# Fitting a nanobody to an acyl carrier protein

A surface that mixes acidic and oily side chains poses an awkward chemical problem. Covering methionine, leucine or valine is usually favorable, but a neighboring carboxylate that loses its water needs a new polar partner. Our target, an acyl carrier protein from Alteromonadales, presents this mixture across its helices and loops, including the loop at its N-terminus.

Target sequence: MKNMLTEVDVKQAMTDSGVTADVSNLGSEQAFSEYGLDSLDLFNLFVELEGKTGVTVPDEDLDKLKSIDDVLVYFNKS

The binder is a nanobody of 119 residues, with three binding loops, CDR1, CDR2 and CDR3, on a supporting framework.

Starting sequence: QVQLQESGGGLVQAGGSLRLSCAASGFTGPIQIAGWYRQAPGKEREFVAAITRSGRTNYADSVKGRFTISRDNAKNTVYLQMNSLKPEDTAVYYCAAAGSEYPRSRSYWGQGTQVTVSS

Computed backbone of the complex, before any changes:
Amino acid sequence: MKNMLTEVDVKQAMTDSGVTADVSNLGSEQAFSEYGLDSLDLFNLFVELEGKTGVTVPDEDLDKLKSIDDVLVYFNKS
Amino acid sequence: QVQLQESGGGLVQAGGSLRLSCAASGFTGPIQIAGWYRQAPGKEREFVAAITRSGRTNYADSVKGRFTISRDNAKNTVYLQMNSLKPEDTAVYYCAAAGSEYPRSRSYWGQGTQVTVSS
């Protein structure tokens, strides 16, 4: 059975993708931009998540992924 | 040990409603994501709905507007309200959930509950 992506997995992927900020306090509803993550940070995160899950994020969906909650509902849809 | 137990399945006429429940036990922390999946005979298991810890939801297009996922954190239970049921909704419905357990988050699955929609 496929494992569901969790908040812990997303935060680990941020670390694995090279985010240097301490993301332990990032809230699941908090916008990435409000926490200080920039577009390069997010691009690297999504590349990491695509590698871990096999789920591809088309360009038109990138603007929809603004928080951990957005990522979770998107990546667990398959 | 983590266990998920589905209930609420059964036989219902088209246009009817059912409410599925998924009682969770044994998690040492909050459930970070939960969802419902279904598998009809001869088909692959497909996504139905998911809900995050904060209550953010998503649905398969085929059920959007008819099904509602919800959770009761005090009871550690996830629900699927299924309205306007169609014969095409006939399937075994599985609850799945994952928490924050180390060394890595694991997903847990129930054994499934049969939903049969007659025309």
């Amino acid at each position: 059975m496929k494992n569901m992506l969790t908040e812990v997995d997303v935060k680990q992927a941020m670390t694995d993708s090279g985010v240097t900020a301490d993301v332990s306090n990032l809230g699941s509803e908090q916008a990435f931009s409000e926490y200080g993550l920039d577009s390069l940070d997010l691009f690297n995160l999504f590349v990491e998540l695509e590698g871990k899950t096999g789920v591809t994020v088309p360009d038109e969906d990138l603007d929809k992924l603004k928080s951990i909650d957005d990522v979770l509902v998107y990546f667990n849809k398959s | 040990q983590v266990q998920l137990q589905e209930s609420g399945g059964g036989l219902v006429q088209a246009g009817g409603s059912l409410r599925l429940s998924c009682a969770a036990s044994g998690f040492t922390g909050p459930i970070q994501i939960a969802g419902w999946y279904r598998q009809a005979p001869g088909k692959e298991r497909e996504f139905v709905a998911a809900i995050t810890r904060s209550g953010r939801t998503n649905y398969a297009d085929s059920v959007k507007g008819r099904f509602t996922i919800s959770r009761d954190n005090a009871k550690n239970t996830v629900y699927l309200q299924m309205n306007s049921l169609k014969p095409e909704d006939t399937a075994v419905y599985y609850c799945a959930a994952a928490g924050s357990e180390y060394p890595r988050s694991r997903s847990y699955w129930g054994q499934g509950t049969q939903v049969t929609v007659s025309s």

All structures and binding effects described here are computed, and none is measured. Residues are numbered sequentially along each chain, not by an antibody convention. Every mutation is in the binder, and each variant is built from and compared with the template, meaning the best design so far.

## The N-terminal loop and the helical face

True or false: with asparagine 58 to phenylalanine and alanine 96 to phenylalanine, the binder no longer binds as well as the template.

Prediction: True, it binds far less well. In the template, binder Asn58 rests against target Val73 and hydrogen bonds to its backbone, while binder Ala96 grazes target Met4. Phenylalanine cannot make that bond, and either ring may be too bulky, but the variant has no reliable modelled pose in which to check.

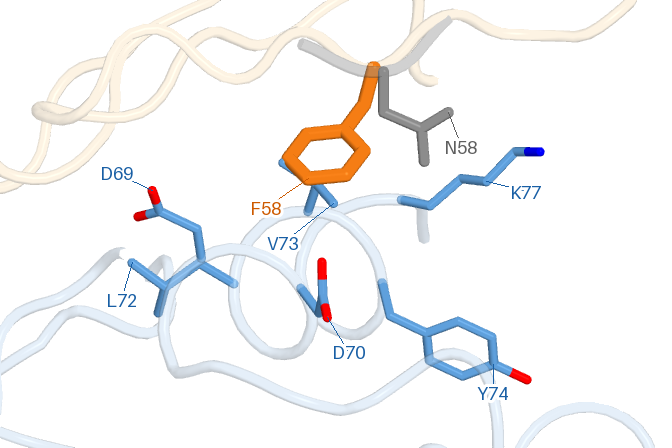
Asparagine 58 to phenylalanine laid onto the template's pose, with the old side chain gray, the new one orange, and target residues including Val73 and Lys77 blue. In every panel, a dashed line is a polar contact in that particular model; a bond that most other predictions lack is treated as absent in the text.

After isoleucine 33 to threonine and alanine 96 to leucine, how well does this binder bind?

Prediction: Probably about as well as before. Binder Thr33 keeps isoleucine's contact with target Met4 and adds a hydrogen bond to the backbone of target Leu5. Binder Leu96 reaches further than alanine, lying against target Lys2 and Met4. Other contacts form nearby, but binder Gln32 loses its hold on target Glu7 and Val8, so gains and losses may cancel. Neither mutation is kept.

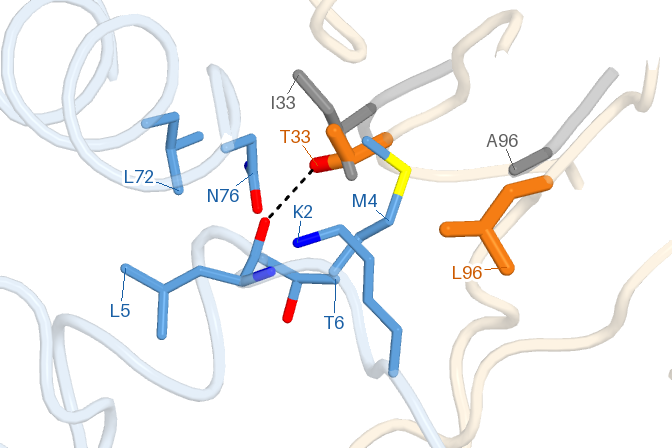
Isoleucine 33 to threonine and alanine 96 to leucine, with target Lys2, Met4 and Leu5.

Any binding penalty from isoleucine 33 to leucine and alanine 96 to tyrosine?

Prediction: Yes, a large one. Both original residues sit by target Met4, and the variant finds no convincing placement. Since leucine is accommodated at position 96 in the previous variant, tyrosine may exceed the available room, although reshaping residue 33 could also matter.

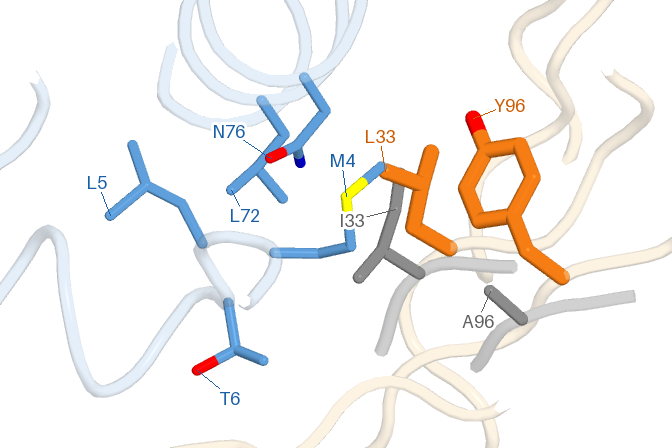
Isoleucine 33 to leucine and alanine 96 to tyrosine, with target Met4, Leu72 and Asn76.

Suppose serine 107 to lysine is introduced into the binder. What happens to its binding?

Prediction: It probably weakens sharply. Ser107, in CDR3, touches target Asn3 and hydrogen bonds to the backbone of target Met4. The new pose is uncertain, but a long, charged lysine seems a poor substitute for a small hydroxyl so close to the target's main chain.

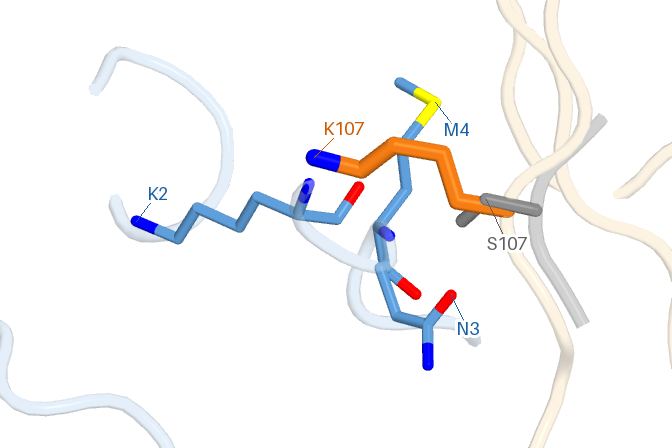
Serine 107 to lysine laid onto the template's pose, with target Lys2, Asn3 and Met4.

Is glycine 35 to leucine, together with serine 107 to arginine, likely to strengthen binding?

Prediction: No, it probably weakens it. Gly35 in CDR1 only brushes target Met4, and arginine replaces the serine that bonds to that residue's backbone. Both mutations add bulk near the target's loop, though without a dependable pose neither can be singled out.

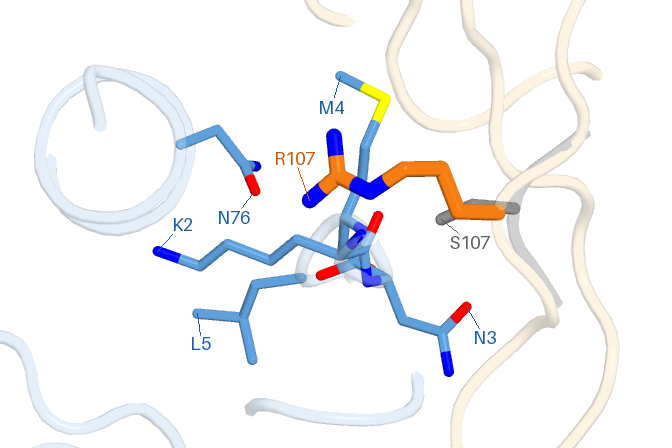
Serine 107 to arginine laid onto the template's pose, with target Asn3, Met4 and Asn76.

Good or bad for binding: glycine 99 to aspartate with serine 107 to proline?

Prediction: Very bad. Binder Gly99 lies just within reach of target Thr6, and aspartate brings negative charge toward an acidic protein. Proline removes the hydroxyl at binder position 107 and restricts the backbone. Either could disturb CDR3, but the new contacts cannot be assigned with confidence.

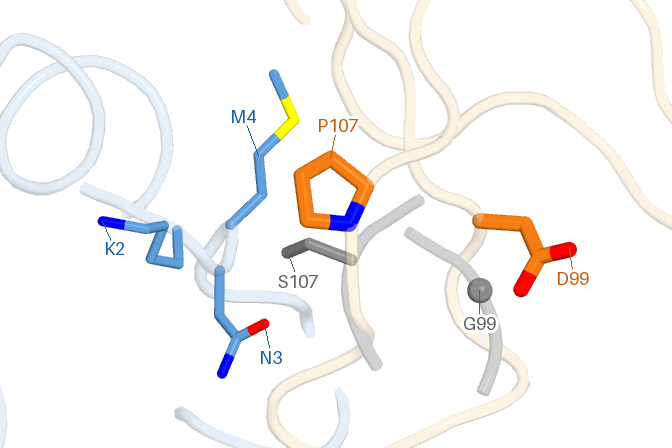
Serine 107 to proline and glycine 99 to aspartate, with target Lys2, Asn3 and Met4.

## The acidic patch and the Met4 backbone

True or false: with arginine 56 to serine and arginine 104 to leucine, the binder falls short of the template.

Prediction: True, it binds less well. Arg56 in CDR2 forms a salt bridge with target Asp70 and lies along target Asp69 and Val73. Serine hydrogen bonds to Asp69 but reaches neither of the others. Binder residue 104 has no lasting target contact in either form, so the lost salt bridge is a plausible cause, though contacts also shift elsewhere.

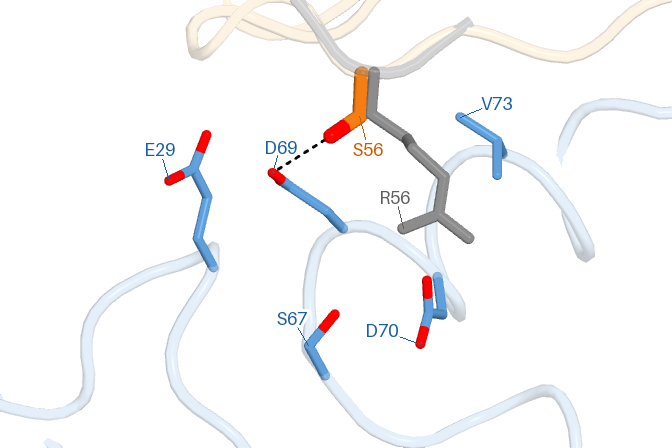
Arginine 56 to serine, with target Asp69, Asp70 and Val73.

After alanine 34 to valine and serine 107 to tryptophan, how well does the nanobody bind?

Prediction: Probably far less well than before. Binder Ala34 has only a glancing contact with target Met4, and the variant has no well-defined pose. Lysine, arginine, proline and tryptophan at binder position 107 all accompany predicted losses, which suggests that serine's small size and hydrogen bond matter. Only lysine is tested alone, however.

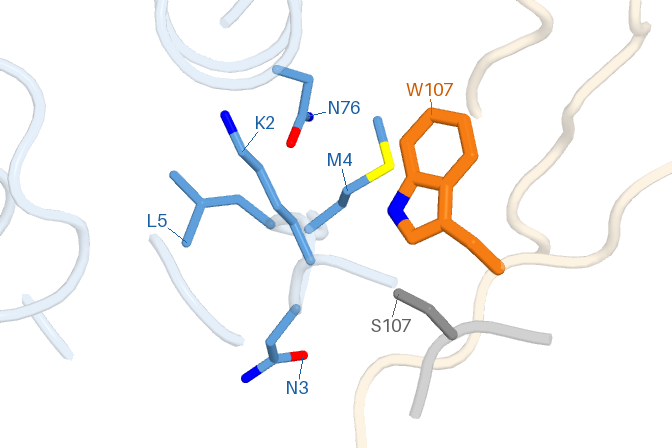
Serine 107 to tryptophan, with target Asn3, Met4 and Leu5.

Any binding penalty from threonine 52 to asparagine?

Prediction: Yes, a penalty. Thr52 in CDR2 hydrogen bonds to target Asp69 and nestles against both it and target Leu72. Asparagine is also polar but lacks threonine's compact, methyl-bearing branch. Shape may be the issue, although the variant's placement is too uncertain to confirm it.

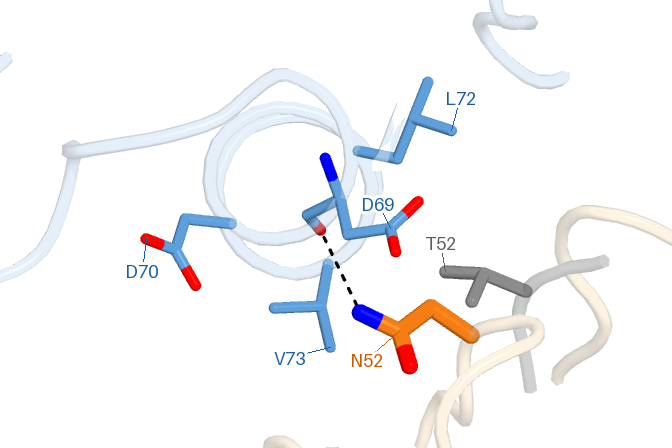
Threonine 52 to asparagine, with target Asp69 and Leu72.

Suppose serine 54 to threonine is introduced. What happens to binding?

Prediction: It likely improves. Like serine, binder Thr54 touches target Glu29 and hydrogen bonds to target Asp69, so its own contacts do not explain the gain. Next door, binder Arg53 acquires a hydrogen bond to target Ser28. The added methyl may steady CDR2 while leaving the hydroxyl in place. Thr54 joins the template.

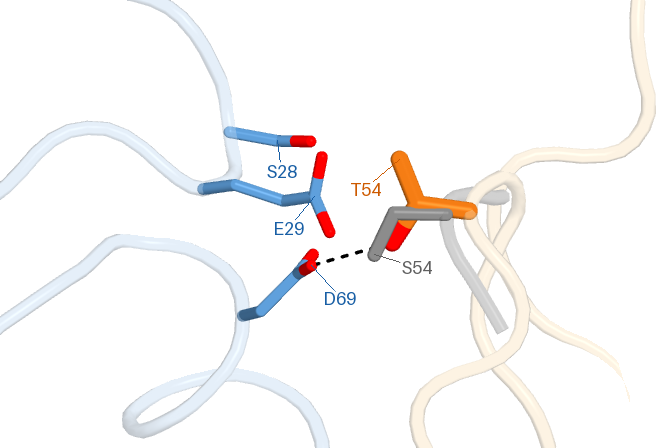
Serine 54 to threonine, with target Ser28, Glu29 and Asp69.

Is threonine 54 to serine, paired with arginine 56 to tyrosine, likely to strengthen binding?

Prediction: No, it probably weakens it greatly. Binder Tyr56 still covers target Asp69 and Val73, but offers target Asp70 a hydrogen bond in place of a salt bridge. Binder Ser54 keeps its bond to Asp69 but leaves target Glu29, and binder Arg53 and Asn58 lose hydrogen bonds too. Removing the positive charge and undoing the previous gain may both contribute.

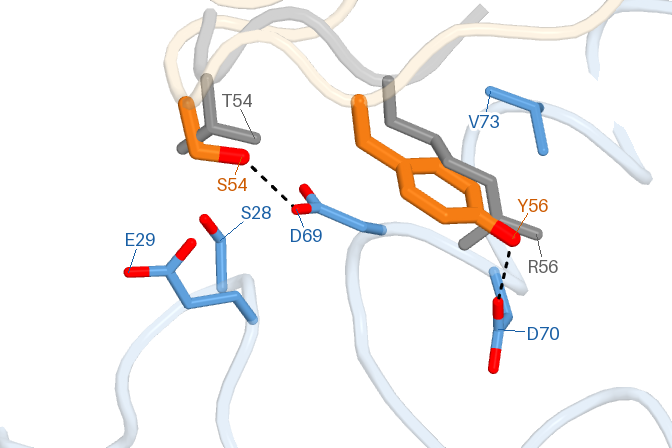
Arginine 56 to tyrosine and threonine 54 to serine, with target Glu29, Asp69 and Asp70.

## Around the target's Val8 and Val73

Good or bad for binding: glutamine 32 to histidine with serine 100 to tyrosine?

Prediction: Good. Ser100 in CDR3 hardly reaches target Val8, whereas tyrosine settles against it. In CDR1, His32 keeps glutamine's contacts with target Thr6 and Glu7, including the bond to the Glu7 backbone, but gives up hydrogen bonds to Thr6 and the Val8 backbone. Binder Ile33 also gains contact with target Leu72, and binder Ala98 with target Met4. Better hydrophobic packing may outweigh the lost bonds, though neither mutation can take the credit alone. Both join the template.

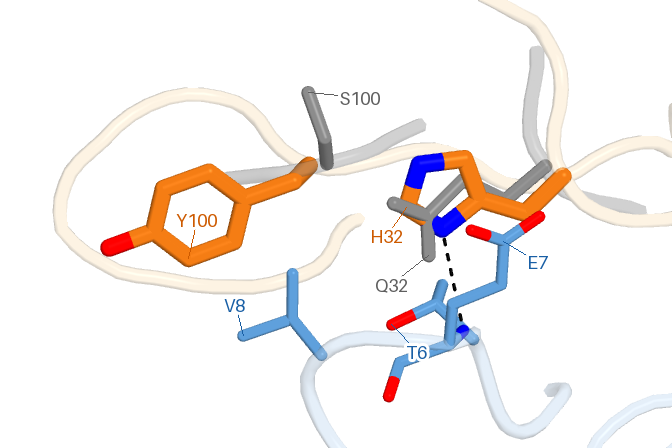
Glutamine 32 to histidine and serine 100 to tyrosine, with target Thr6, Glu7 and Val8.

True or false: with alanine 34 to glycine and asparagine 58 to histidine, the binder no longer matches the template.

Prediction: True, it binds much less well. Binder His58 touches target Val73 and Lys77 but lacks asparagine's bond to the Val73 backbone, and binder Arg56 slips off Val73. Binder Gly34 loses alanine's faint contact with target Met4 and may loosen the nanobody locally, so either mutation could be responsible.

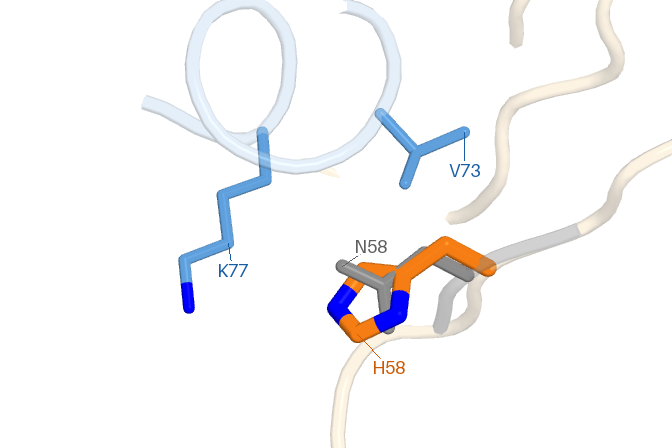
Asparagine 58 to histidine, with target Val73 and Lys77.

After threonine 52 to serine and tyrosine 100 to proline, how well does this binder bind?

Prediction: Probably much less well. In the template, binder Thr52 sits against target Asp69 and Leu72, and binder Tyr100 against target Val8. No trustworthy pose emerges for the variant, but losing a methyl and an aromatic ring plausibly thins the packing at both sites, and proline may also bend CDR3.

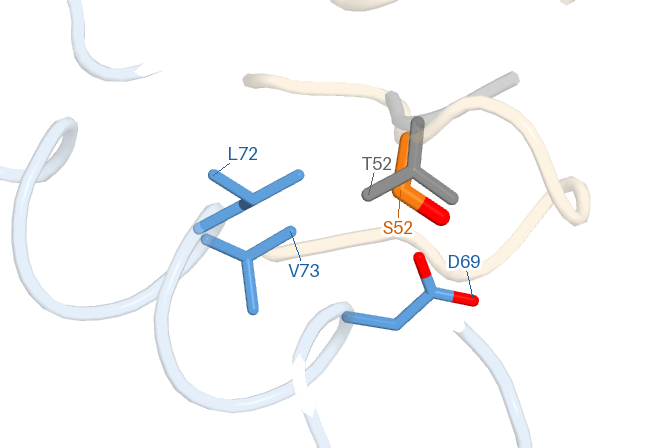
Threonine 52 to serine laid onto the template's pose, with target Asp69, Leu72 and Val73.

Any binding penalty from glycine 99 to glutamine?

Prediction: Yes, a heavy one. Glycine only skims target Thr6, and glutamine makes no consistent contact. The losses appear elsewhere: binder His32 and Trp109 lose their bonds to the backbones of target Glu7 and Lys2, respectively, and binder Ala98 leaves target Met4. Glycine may allow a CDR3 shape that positions other residues, which would also fit the earlier aspartate variant.

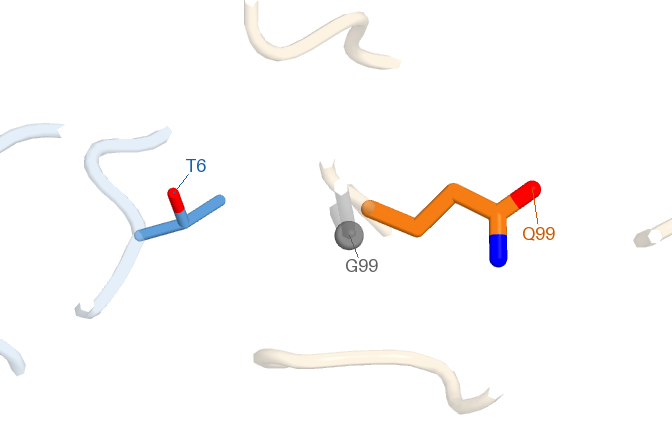
Glycine 99 to glutamine, with target Thr6.

Suppose isoleucine 33 to threonine and asparagine 58 to serine are introduced together. What happens to binding?

Prediction: It probably drops steeply. Binder Thr33 again touches target Met4 and bonds to the backbone of target Leu5, but lacks isoleucine's contact with target Leu72. Binder Ser58 touches target Val73 without bonding to its backbone, and binder His32, Arg53 and Ala98 also lose contacts. Thr33 appears earlier in a neutral variant, which casts suspicion on Ser58, although both the template and the partner mutation differ.

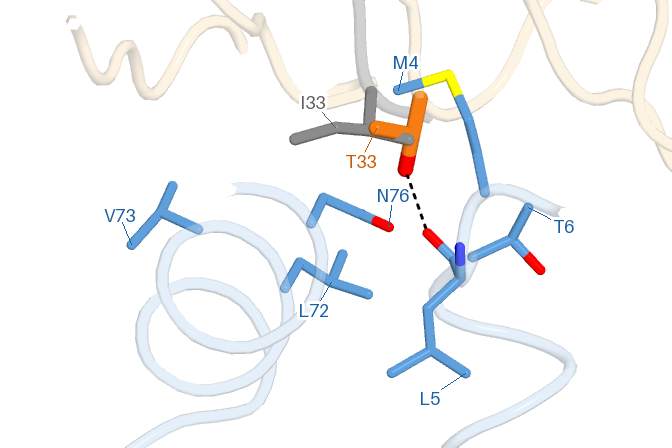
Isoleucine 33 to threonine, with target Met4, Leu5 and Leu72.

Is threonine 54 to tyrosine, combined with serine 105 to lysine, likely to strengthen binding?

Prediction: No, it probably weakens it severely. Binder Thr54 hydrogen bonds to target Asp69, and binder Ser105 to target Thr6 and Asp9. Both replacements are much longer and may overshoot these partners, even though lysine's charge suits an acidic neighbor. The variant has no reliable pose to settle the matter.

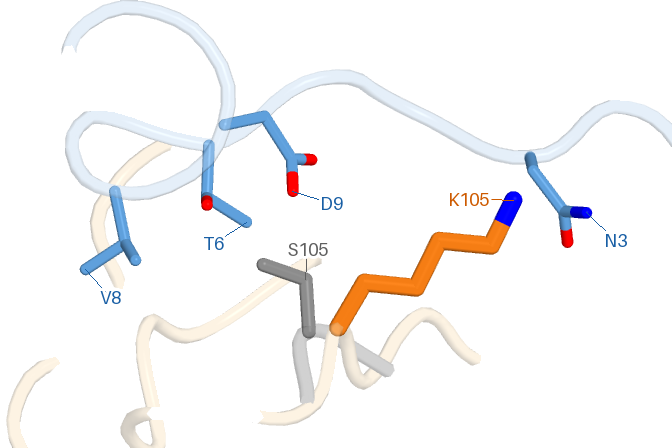
Serine 105 to lysine laid onto the template's pose, with target Thr6 and Asp9.

Good or bad for binding: asparagine 58 to isoleucine?

Prediction: Bad. Binder Ile58 lies against target Val73 and Lys77, but its hydrocarbon side chain cannot make asparagine's bond to the Val73 backbone. This single mutation suggests that extra packing does not repay the lost bond, in line with the variants carrying phenylalanine, histidine or serine here.

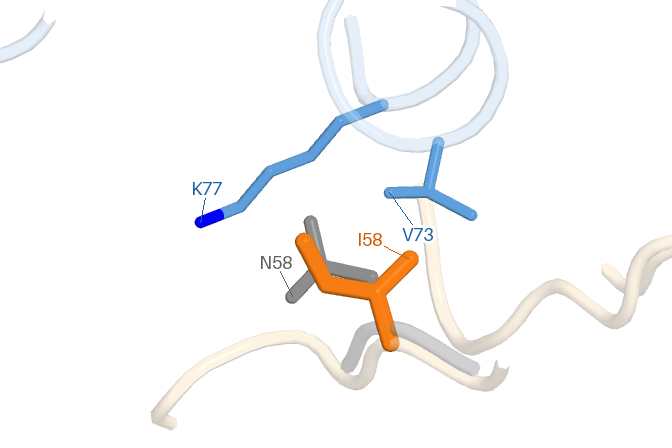
Asparagine 58 to isoleucine, with target Val73 and Lys77.

## The whole interface

The best design carries glutamine 32 to histidine, serine 54 to threonine and serine 100 to tyrosine. It is predicted to bind far better than the starting nanobody, with moderate confidence in the modelled interface.

Final sequence: QVQLQESGGGLVQAGGSLRLSCAASGFTGPIHIAGWYRQAPGKEREFVAAITRTGRTNYADSVKGRFTISRDNAKNTVYLQMNSLKPEDTAVYYCAAAGYEYPRSRSYWGQGTQVTVSS

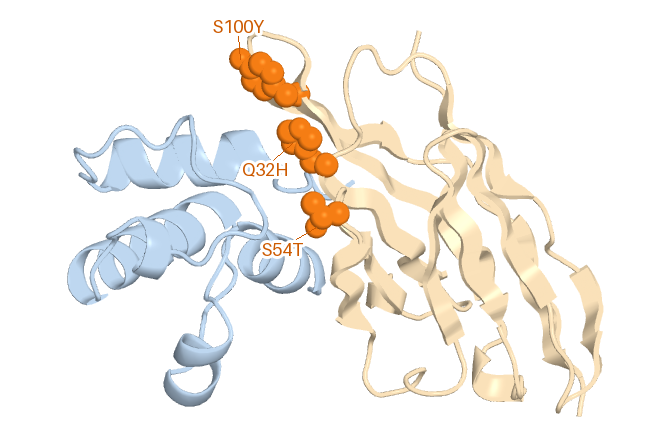
The final complex, with the target pale blue, the binder pale orange, and side chains that differ from the start as orange spheres.

At the target's acidic patch, the predictions favor compact threonines at binder positions 52 and 54, beside target Asp69, and arginine at 56 to pair with target Asp70. They also favor short polar side chains that hydrogen bond at close range: binder Asn58 to the backbone of target Val73, binder Ser107 to that of target Met4 and, less certainly, binder Ser105 to target Thr6 and Asp9.

Around those bonds, the favored design covers the target's oily side chains. Binder Ile33 spans target Met4 and Leu72, and binder Tyr100, favored together with His32, covers target Val8. Framework residues Tyr37, Arg45, Phe47 and Trp109 contact the two ends of the target chain, though no variant tests them.

The predictions argue against trading these close polar contacts for bulk, removing the charge at binder position 56, or replacing the flexible Gly99 in CDR3. Aromatic rings at binder position 96 also look risky, although they appear only alongside other mutations.